# Fitting an antibody Fv to a Bacteroidota SRPBCC domain-containing protein

This site on an SRPBCC domain-containing protein from Bacteroidota asks a binder to handle charged and greasy surfaces side by side. Lysines and arginines lie among aromatic rings, helical leucines, an aspartate and glycine-containing loops. Covering the nonpolar parts can pay, but any polar group buried along the way needs a partner to replace its water.

Target: MKTRTLRQTASFTATPKEVYDLLMDSRKHGKLVGGKVTMSRKAGGKFNVFDGYCHGYNIQLVEGKKIVQAWHFAEDGWPEDHFSTCTFTFQKSATGTRLTFVQQGIPDHLVESLKGGWKQYYWEPMKLQLSRK

Starting Fv: VH: EVQLVESGGGLVQPGGSLRLSCAASGFIFNRGSTHWVRQAPGKGLEWVAYIISAHNYKSYADSVKGRFTISADTSKNTAYLQMNSLRAEDTAVYYCARRRQVDYGSDDLSSLDGLEYWGQGTLVTVSS VL: DIQMTQSPSSLSASVGDRVTITCRASQSIDDDLAWYQQKPGKAPKLLIYSASNLASGVPSRFSGSRSGTDFTLTISSLQPEDFATYYCQQYYTSPYTFGQGTKVEIK

In silico complex, binder last:
Amino acid sequence: MKTRTLRQTASFTATPKEVYDLLMDSRKHGKLVGGKVTMSRKAGGKFNVFDGYCHGYNIQLVEGKKIVQAWHFAEDGWPEDHFSTCTFTFQKSATGTRLTFVQQGIPDHLVESLKGGWKQYYWEPMKLQLSRK
Amino acid sequence: EVQLVESGGGLVQPGGSLRLSCAASGFIFNRGSTHWVRQAPGKGLEWVAYIISAHNYKSYADSVKGRFTISADTSKNTAYLQMNSLRAEDTAVYYCARRRQVDYGSDDLSSLDGLEYWGQGTLVTVSS
Amino acid sequence: DIQMTQSPSSLSASVGDRVTITCRASQSIDDDLAWYQQKPGKAPKLLIYSASNLASGVPSRFSGSRSGTDFTLTISSLQPEDFATYYCQQYYTSPYTFGQGTKVEIK
């Protein structure tokens, strides 16, 4: 199976810890995506989105700085035992946080769908959910 | 104000088909879920299915899996329940319901919780 | 599937009485439990979410609590408009099952 890598960036006015915590907190992450999320805060711990539609486990966690996770999507043509690797890197900026996102191992036919999906369902609503005042 | 209105109920013979609609007014198709809940005459509530329209993610109760299909048309703010191979035990009032709308600008997490908005229900009768 | 066992199935009470309804989950569901009120011919109305939080516009005489897998709805002083059927529902995992209901009747 051919796979591809997706790379995206986004900027937020919140601190790196606040952006990190949004993604690692089950209820904040669930609010973001509009569905149930269970998220372990431990390396090796499991997570689920939408009762396992998206699921995986944490590979590396550096609080406020980095999240590395294995992600499986229950989509047609995604092998049951295949996981992509998602890396979220948070850097402090003058106005808040710059996120760099890299997803390796995406089944080739799903790249454009996931490219749009991360922007529409994660980065854009994260700007709204994190921009309080 | 959020308002949900079901339609499409009626009398149908066993083995028949019927499509229910849940029309939403107000802004509720953002990033939430729409649920169908039914209640047989004189009985309790039974959860049937839901859809997270933004992701086209669907889940069904075992009693309807393979016979019912939930869908949504976000351009019309409407969810649908296609009911095929209907049986007498499918006779019920069918409600559509939604969680509270997401307010990204607040600390409120209640959009993840119980079903805040309900329609009036539509009666489906499956009888020879 | 998670079964929700509600008790009692019905009760009779007078205005001003304290009423307690319980709901037991067949497994842990954290605080992912809601309570609904339903009057005849009407849709259910959300009373309590996340086990103990009052929904918007719900009178403070209603309260919810949790002990392990046991959940309780309490009406501290029953009012005439509280005669209805009450349902619990878990939303921890699909299917999001309801309890069988508790009918509260005037004595």

All structures and outcomes here are model predictions, with none measured by experiment. Binder residues are marked HC (heavy chain) or LC (light chain) and numbered sequentially along each chain; unmarked residues belong to the target. Each mutant is compared with the working design, the best one up to that point.

## LC Y91D

LC Y91D gives a poorer predicted binder. The tyrosine, in CDR-L3, only grazes K36. An aspartate could in principle pair with that lysine, but the mutant cannot be placed reliably on the target, so the cause of the loss is unclear.

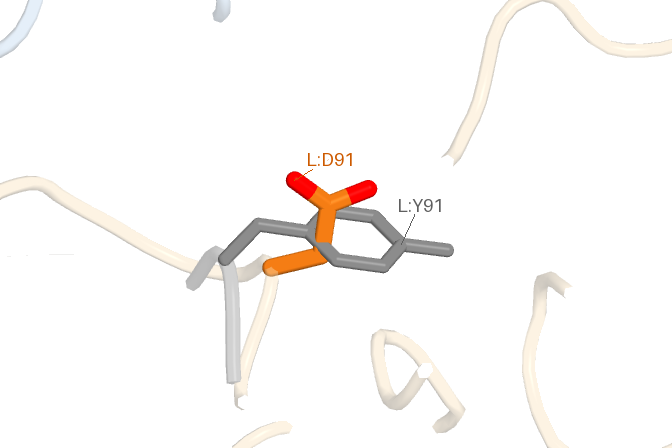
LC Y91D is laid onto the earlier pose, with no target residue near enough to draw; close-ups show old side chains in gray, new ones in orange and target residues in blue. Throughout, dashed lines are the polar contacts of just the one model drawn; some don't hold up in repeat predictions, and the text doesn't count them.

## HC H55F/LC Y92Q

The predicted effect of HC H55F/LC Y92Q is positive. In CDR-H2, the histidine hydrogen-bonds to the V33 backbone and rests against F50 and Y121. Phenylalanine gives up that bond, keeps both rings and adds Y53, which suggests that this aromatic cluster suits a nonpolar ring. LC Q92 meanwhile loses most of the tyrosine's contact with K36. Neither swap can be credited alone, and both enter the working design.

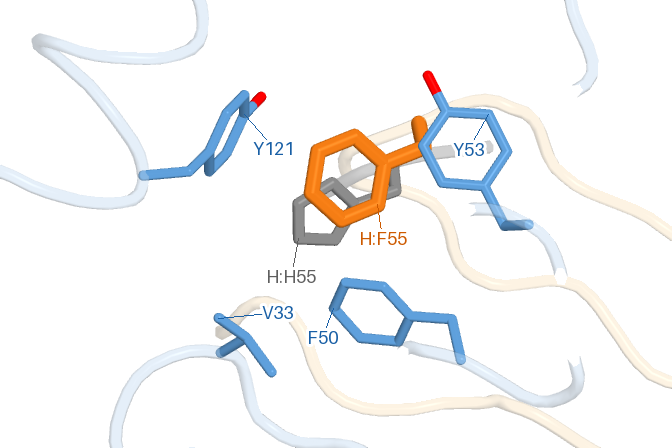
HC H55F is shown with target V33, F50, Y53 and Y121.

## HC Y57E

HC Y57E makes a much poorer predicted binder. This CDR-H2 tyrosine lies against Y53, and with glutamate the model finds no dependable binding arrangement. Losing the ring contact and bringing a carboxylate near D51 are both plausible costs.

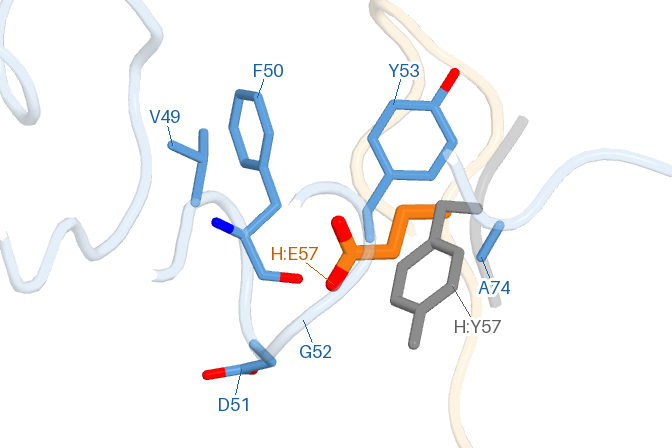
HC Y57E is laid onto the earlier pose beside target F50, D51, G52, Y53 and A74.

## HC Y104E/HC L112P

For HC Y104E/HC L112P, the predicted effect is strongly negative. Both positions are in CDR-H3. HC Y104 hydrogen-bonds to the L32 backbone and nestles among L32, P125, L128 and Q129, while HC L112 covers R27 and G30. The mutant's placement is uncertain. Glutamate probably suits that largely nonpolar patch badly, but proline could also distort the loop.

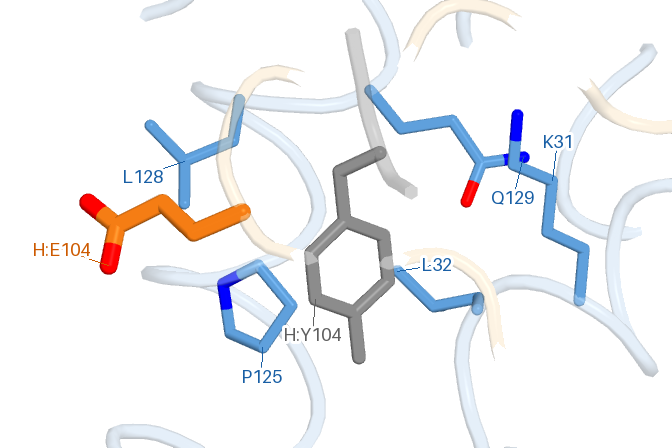
HC Y104E is overlaid on the earlier pose with target K31, L32, P125, L128 and Q129.

## HC S33K/HC L109Y

HC S33K/HC L109Y is a far poorer predicted binder. HC S33, in CDR-H1, just reaches G34. HC L109, in CDR-H3, leans on R27 and K31, with a backbone hydrogen bond to R27. No trustworthy complex emerges. Both swaps add bulk, and lysine brings positive charge to a site already rich in it, so either could be responsible.

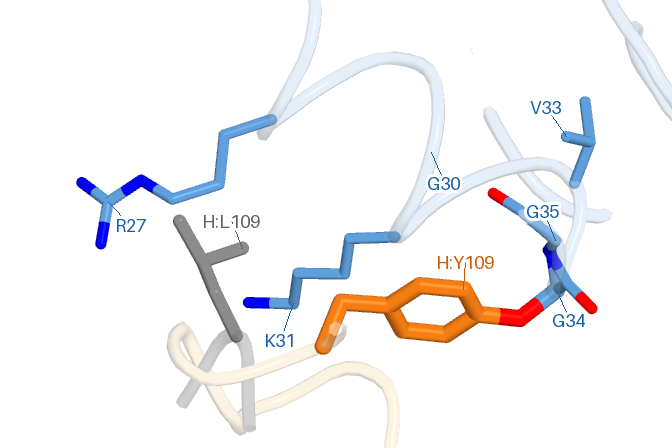
HC L109Y is shown near target R27, G30, K31, V33, G34 and G35.

## HC F55Y/HC L109I

With HC F55Y/HC L109I, predicted binding falls sharply, and the model cannot settle on an interface. Tyrosine adds a hydroxyl to the ring that meets F50, Y53 and Y121, where it might lack a partner. Isoleucine moves a branch closer to the backbone at the position facing R27 and K31. Even conservative swaps can be costly, though this pair cannot be separated.

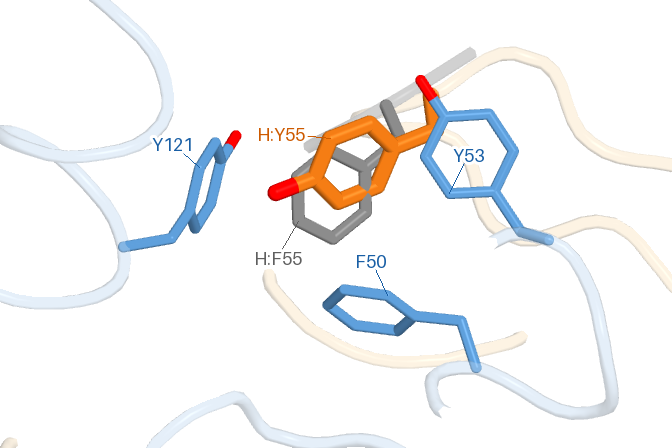
HC F55Y is shown with target F50, Y53 and Y121.

## HC Y104D/LC Y91R

The predicted effect of HC Y104D/LC Y91R is large and negative. Aspartate removes the ring from the patch around L32, P125 and L128, and arginine puts a positive charge where the old tyrosine skims K36. Both look chemically unfavorable, but without a credible modelled complex these remain inferences.

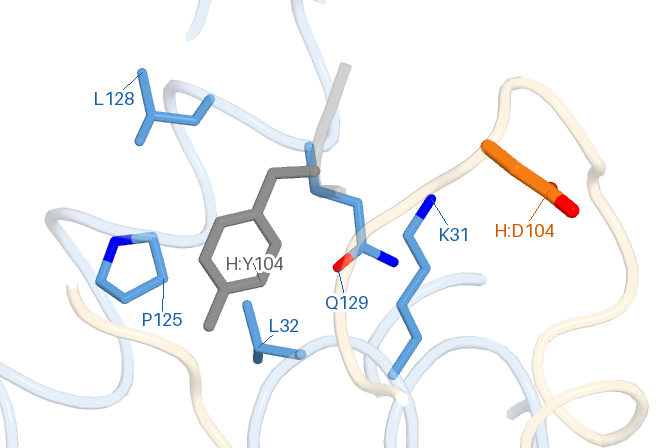
HC Y104D is laid onto the earlier pose among target K31, L32, P125, L128 and Q129.

## HC V102I/HC L109D

HC V102I/HC L109D yields a much poorer predicted binder. The original CDR-H3 valine and leucine both rest on K31, and the leucine also meets R27. Aspartate might seem a natural partner for these basic residues, yet the mutant has no well-defined placement. It may cover their hydrocarbon stems poorly, or the larger isoleucine may crowd K31.

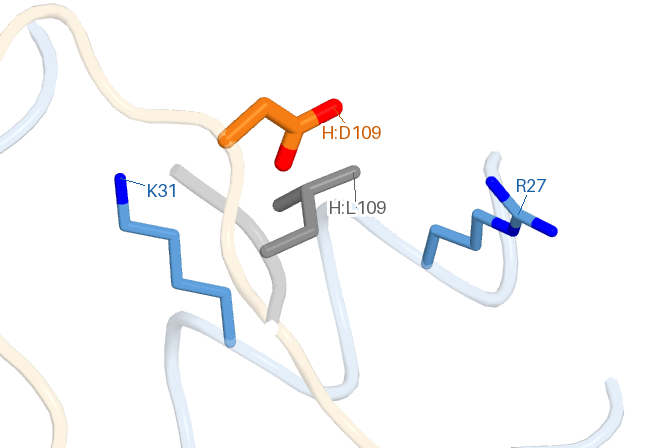
HC L109D is shown with target R27 and K31.

## HC Y50G

HC Y50G has a negative predicted effect. This CDR-H2 tyrosine both lies against D51 and hydrogen-bonds to it. Glycine has no side chain to do either, and the mutant's position on the target becomes uncertain. The tyrosine probably helps hold the D51 loop.

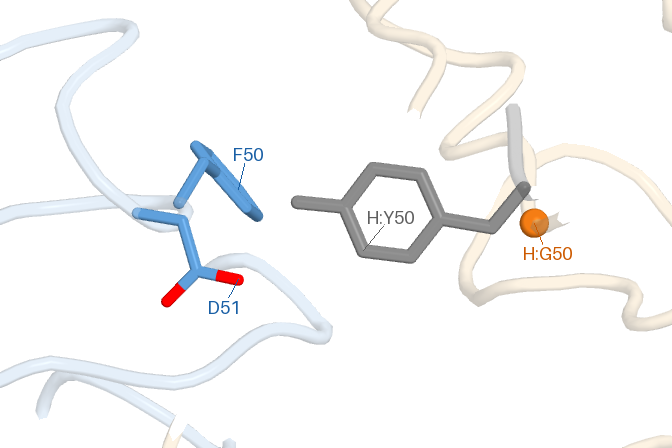
HC Y50G is shown with target F50 and D51.

## LC Y91D/LC Q92A

LC Y91D/LC Q92A is a better predicted binder. LC D91 forms a salt bridge with K36, which the tyrosine only brushes, and LC A92 trades the glutamine's faint contact with K36 for faint ones with T38 and N48.

The heavy chain adjusts too. HC S33 gains a hydrogen bond to D51, and HC Y57 reaches G52 and A74. In return, HC A54 leaves Y121, and hydrogen bonds from HC D103 to K31 and HC Y104 to L32 disappear.

LC Y91D alone was unfavorable in the starting design, so its value seems to depend on context. The small neighboring alanine may help it reach K36, although HC F55 is also present now. Both swaps are carried forward.

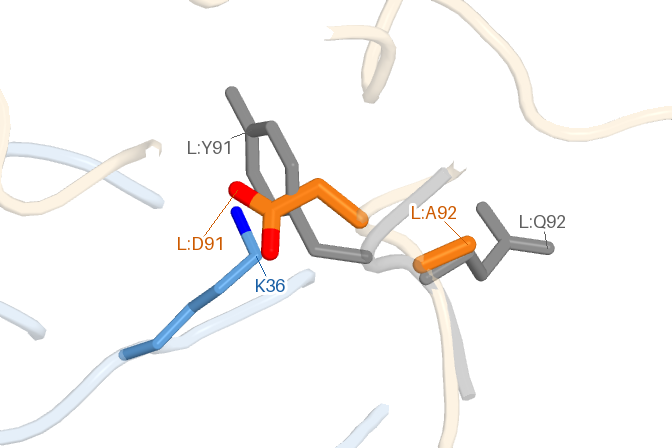
LC Y91D and LC Q92A are shown with target K36, the old binder laid onto the new pose.

## HC G105L

HC G105L produces a much better predicted binder. The CDR-H3 glycine has no lasting contact in the working design. Leucine settles against L128, Q129 and R132, and its backbone hydrogen-bonds to R132. Neighboring HC Y104 gains a backbone hydrogen bond to Q129, while LC Y96 loses its packing against D51.

This single swap earns the credit, probably by covering unused nonpolar surface, including the stems of the glutamine and arginine. It joins the working design.

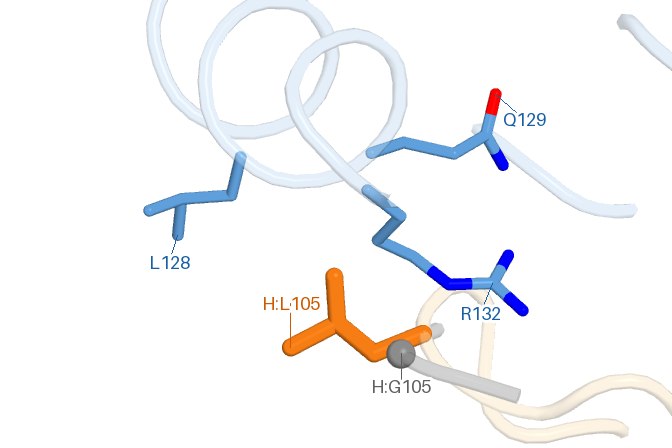
HC G105L is shown with target L128, Q129 and R132.

## HC F55W/HC S106E

The predicted effect of HC F55W/HC S106E is strongly negative, and no reliable complex is obtained. Tryptophan may be too large for the space between F50, Y53 and Y121. HC S106, in CDR-H3, bonds to K31 and R132 through its backbone, an arrangement that a long, charged side chain could disturb. Either swap might account for the result.

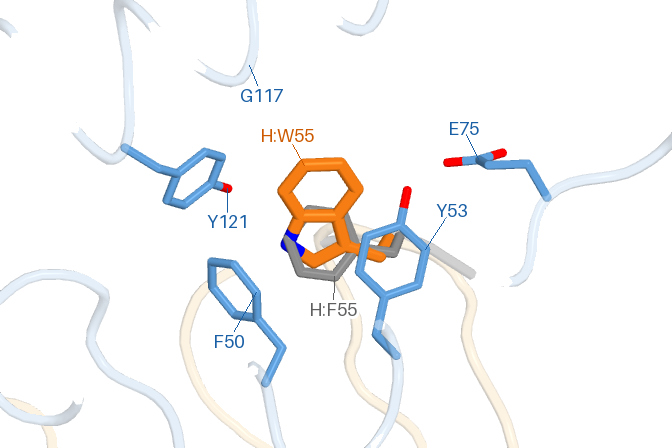
HC F55W is shown with target F50, Y53, E75, G117 and Y121.

## HC D108A/HC L109P

HC D108A/HC L109P gives a better predicted binder. The aspartate's backbone hydrogen bond to K31 is lost, and the leucine's already slight contact with R27 goes too. Both new residues only skim K31.

Elsewhere, HC Y57 bonds to the G52 backbone, HC Y104 gains L128 while leaving K31, and HC L112 meets K36. HC Y50 loses a bond to the D51 backbone. Contacts at the swapped positions do not explain the gain, which may come from a more favorable CDR-H3 shape. The working design takes both swaps.

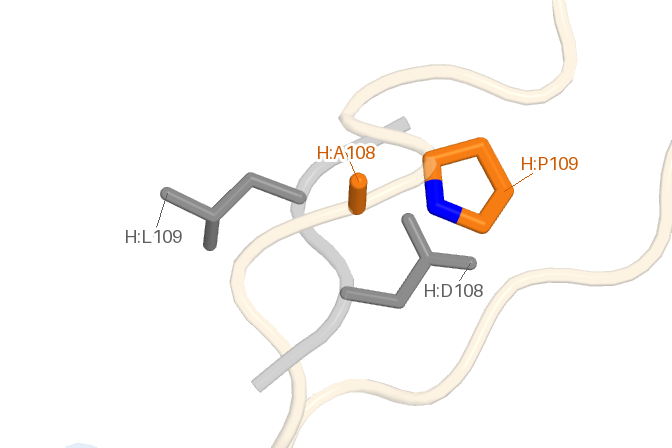
HC D108A and HC L109P are shown with the old binder laid onto the new pose and no target residue close enough to draw.

## HC G32H/LC T93I

HC G32H/LC T93I is a far poorer predicted binder. In CDR-H1, histidine makes fuller contact with G34 than glycine does. In CDR-L3, isoleucine cannot keep the threonine's hydrogen bond to N48. HC L112 and LC D91 also lose packing on K36, and LC A92 loses its backbone bond to T38. These losses seem to outweigh new contacts, including HC Y104 with K31 and HC L112 with G30.

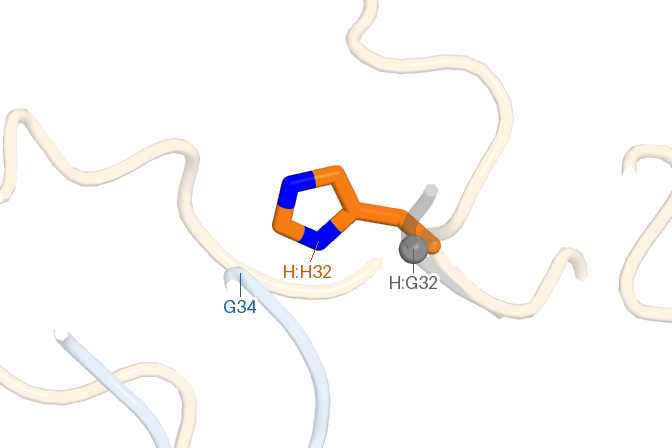
HC G32H is shown with target G34.

## HC Y104V/HC D107T

For HC Y104V/HC D107T, the predicted effect is heavily negative. Valine keeps the backbone bond to Q129 but no longer reaches L32, P125 or L128, and adjacent HC L105 loses its packing on Q129 and R132. HC D107 is only lightly engaged with K31 and R132, and threonine retains just the touch on K31. The lost ring is the likelier cause, suggesting that this patch needs size as well as nonpolar character.

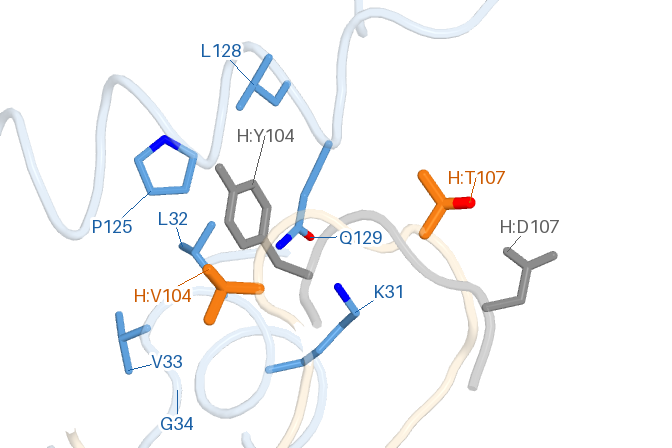
HC Y104V and HC D107T are shown with target K31, L32, P125, L128 and Q129 among the residues drawn.

## HC S110R/LC D91G

HC S110R/LC D91G makes a much poorer predicted binder. LC D91 holds K36 through a salt bridge, a backbone hydrogen bond and close packing, whereas glycine scarcely meets it. The CDR-H3 serine is marginally in contact with R27 and K31, and arginine only grazes R27. Hydrogen bonds from HC R31 to V33 and HC S33 to D51 also vanish. Losing the grip on K36 is a plausible cause, though the added positive charge may contribute.

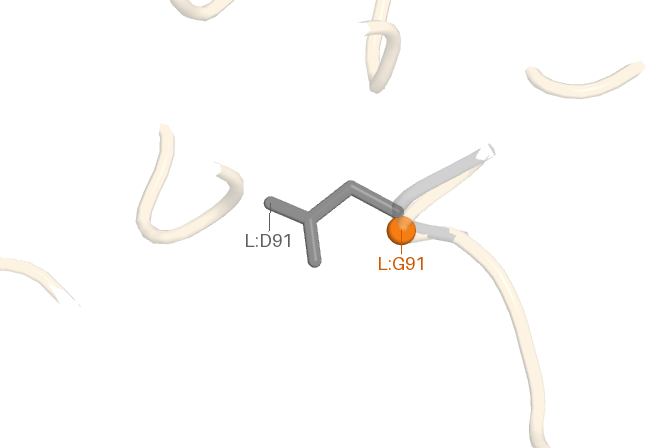
LC D91G is shown with the old binder laid onto the new pose and no target residue within drawing range.

## The resulting design

The best design overall carries HC H55F/HC G105L/HC D108A/HC L109P and LC Y91D/LC Y92A. It is a far better predicted binder than the starting Fv, and its interface is modelled with confidence.

Final Fv: VH: EVQLVESGGGLVQPGGSLRLSCAASGFIFNRGSTHWVRQAPGKGLEWVAYIISAFNYKSYADSVKGRFTISADTSKNTAYLQMNSLRAEDTAVYYCARRRQVDYLSDAPSSLDGLEYWGQGTLVTVSS VL: DIQMTQSPSSLSASVGDRVTITCRASQSIDDDLAWYQQKPGKAPKLLIYSASNLASGVPSRFSGSRSGTDFTLTISSLQPEDFATYYCQQDATSPYTFGQGTKVEIK

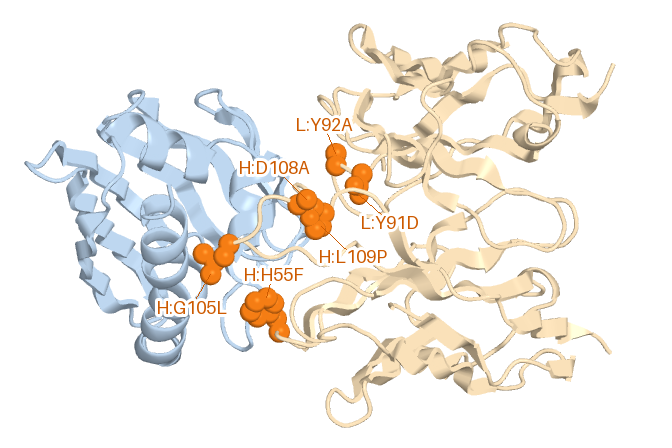
The whole final complex shows the target in pale blue, the binder in pale orange and the side chains that differ from the start as orange spheres.

## What this target wants from a binder

The predictions favor large, mostly nonpolar side chains on the helical surface: HC Y104 against L32, P125 and L128, and HC L105 against L128, Q129 and R132. The leucine is the clearest single gain. Around F50, Y53 and Y121 they favor phenylalanine at HC 55, with HC Y57 alongside on G52, Y53 and A74.

Charge is favored where it has a well-placed partner. K36 pairs with LC D32, LC D91 and HC D113, with a small alanine at LC 92 next door. D51 takes a salt bridge from HC R99, hydrogen bonds from HC S33 and LC Y96, and cover from HC Y50. LC T93 supplies a hydroxyl for N48. At HC 108 and HC 109, alanine and proline are favored together despite little direct contact.

The predictions argue most directly against replacing HC Y57 with an acid or stripping HC Y50 of its side chain. Paired swaps also warn, less conclusively, against acidic or small residues at HC 104, larger rings at HC 55, added positive charge near the target's basic residues, and loss of the polar partners at LC 91 and LC 93.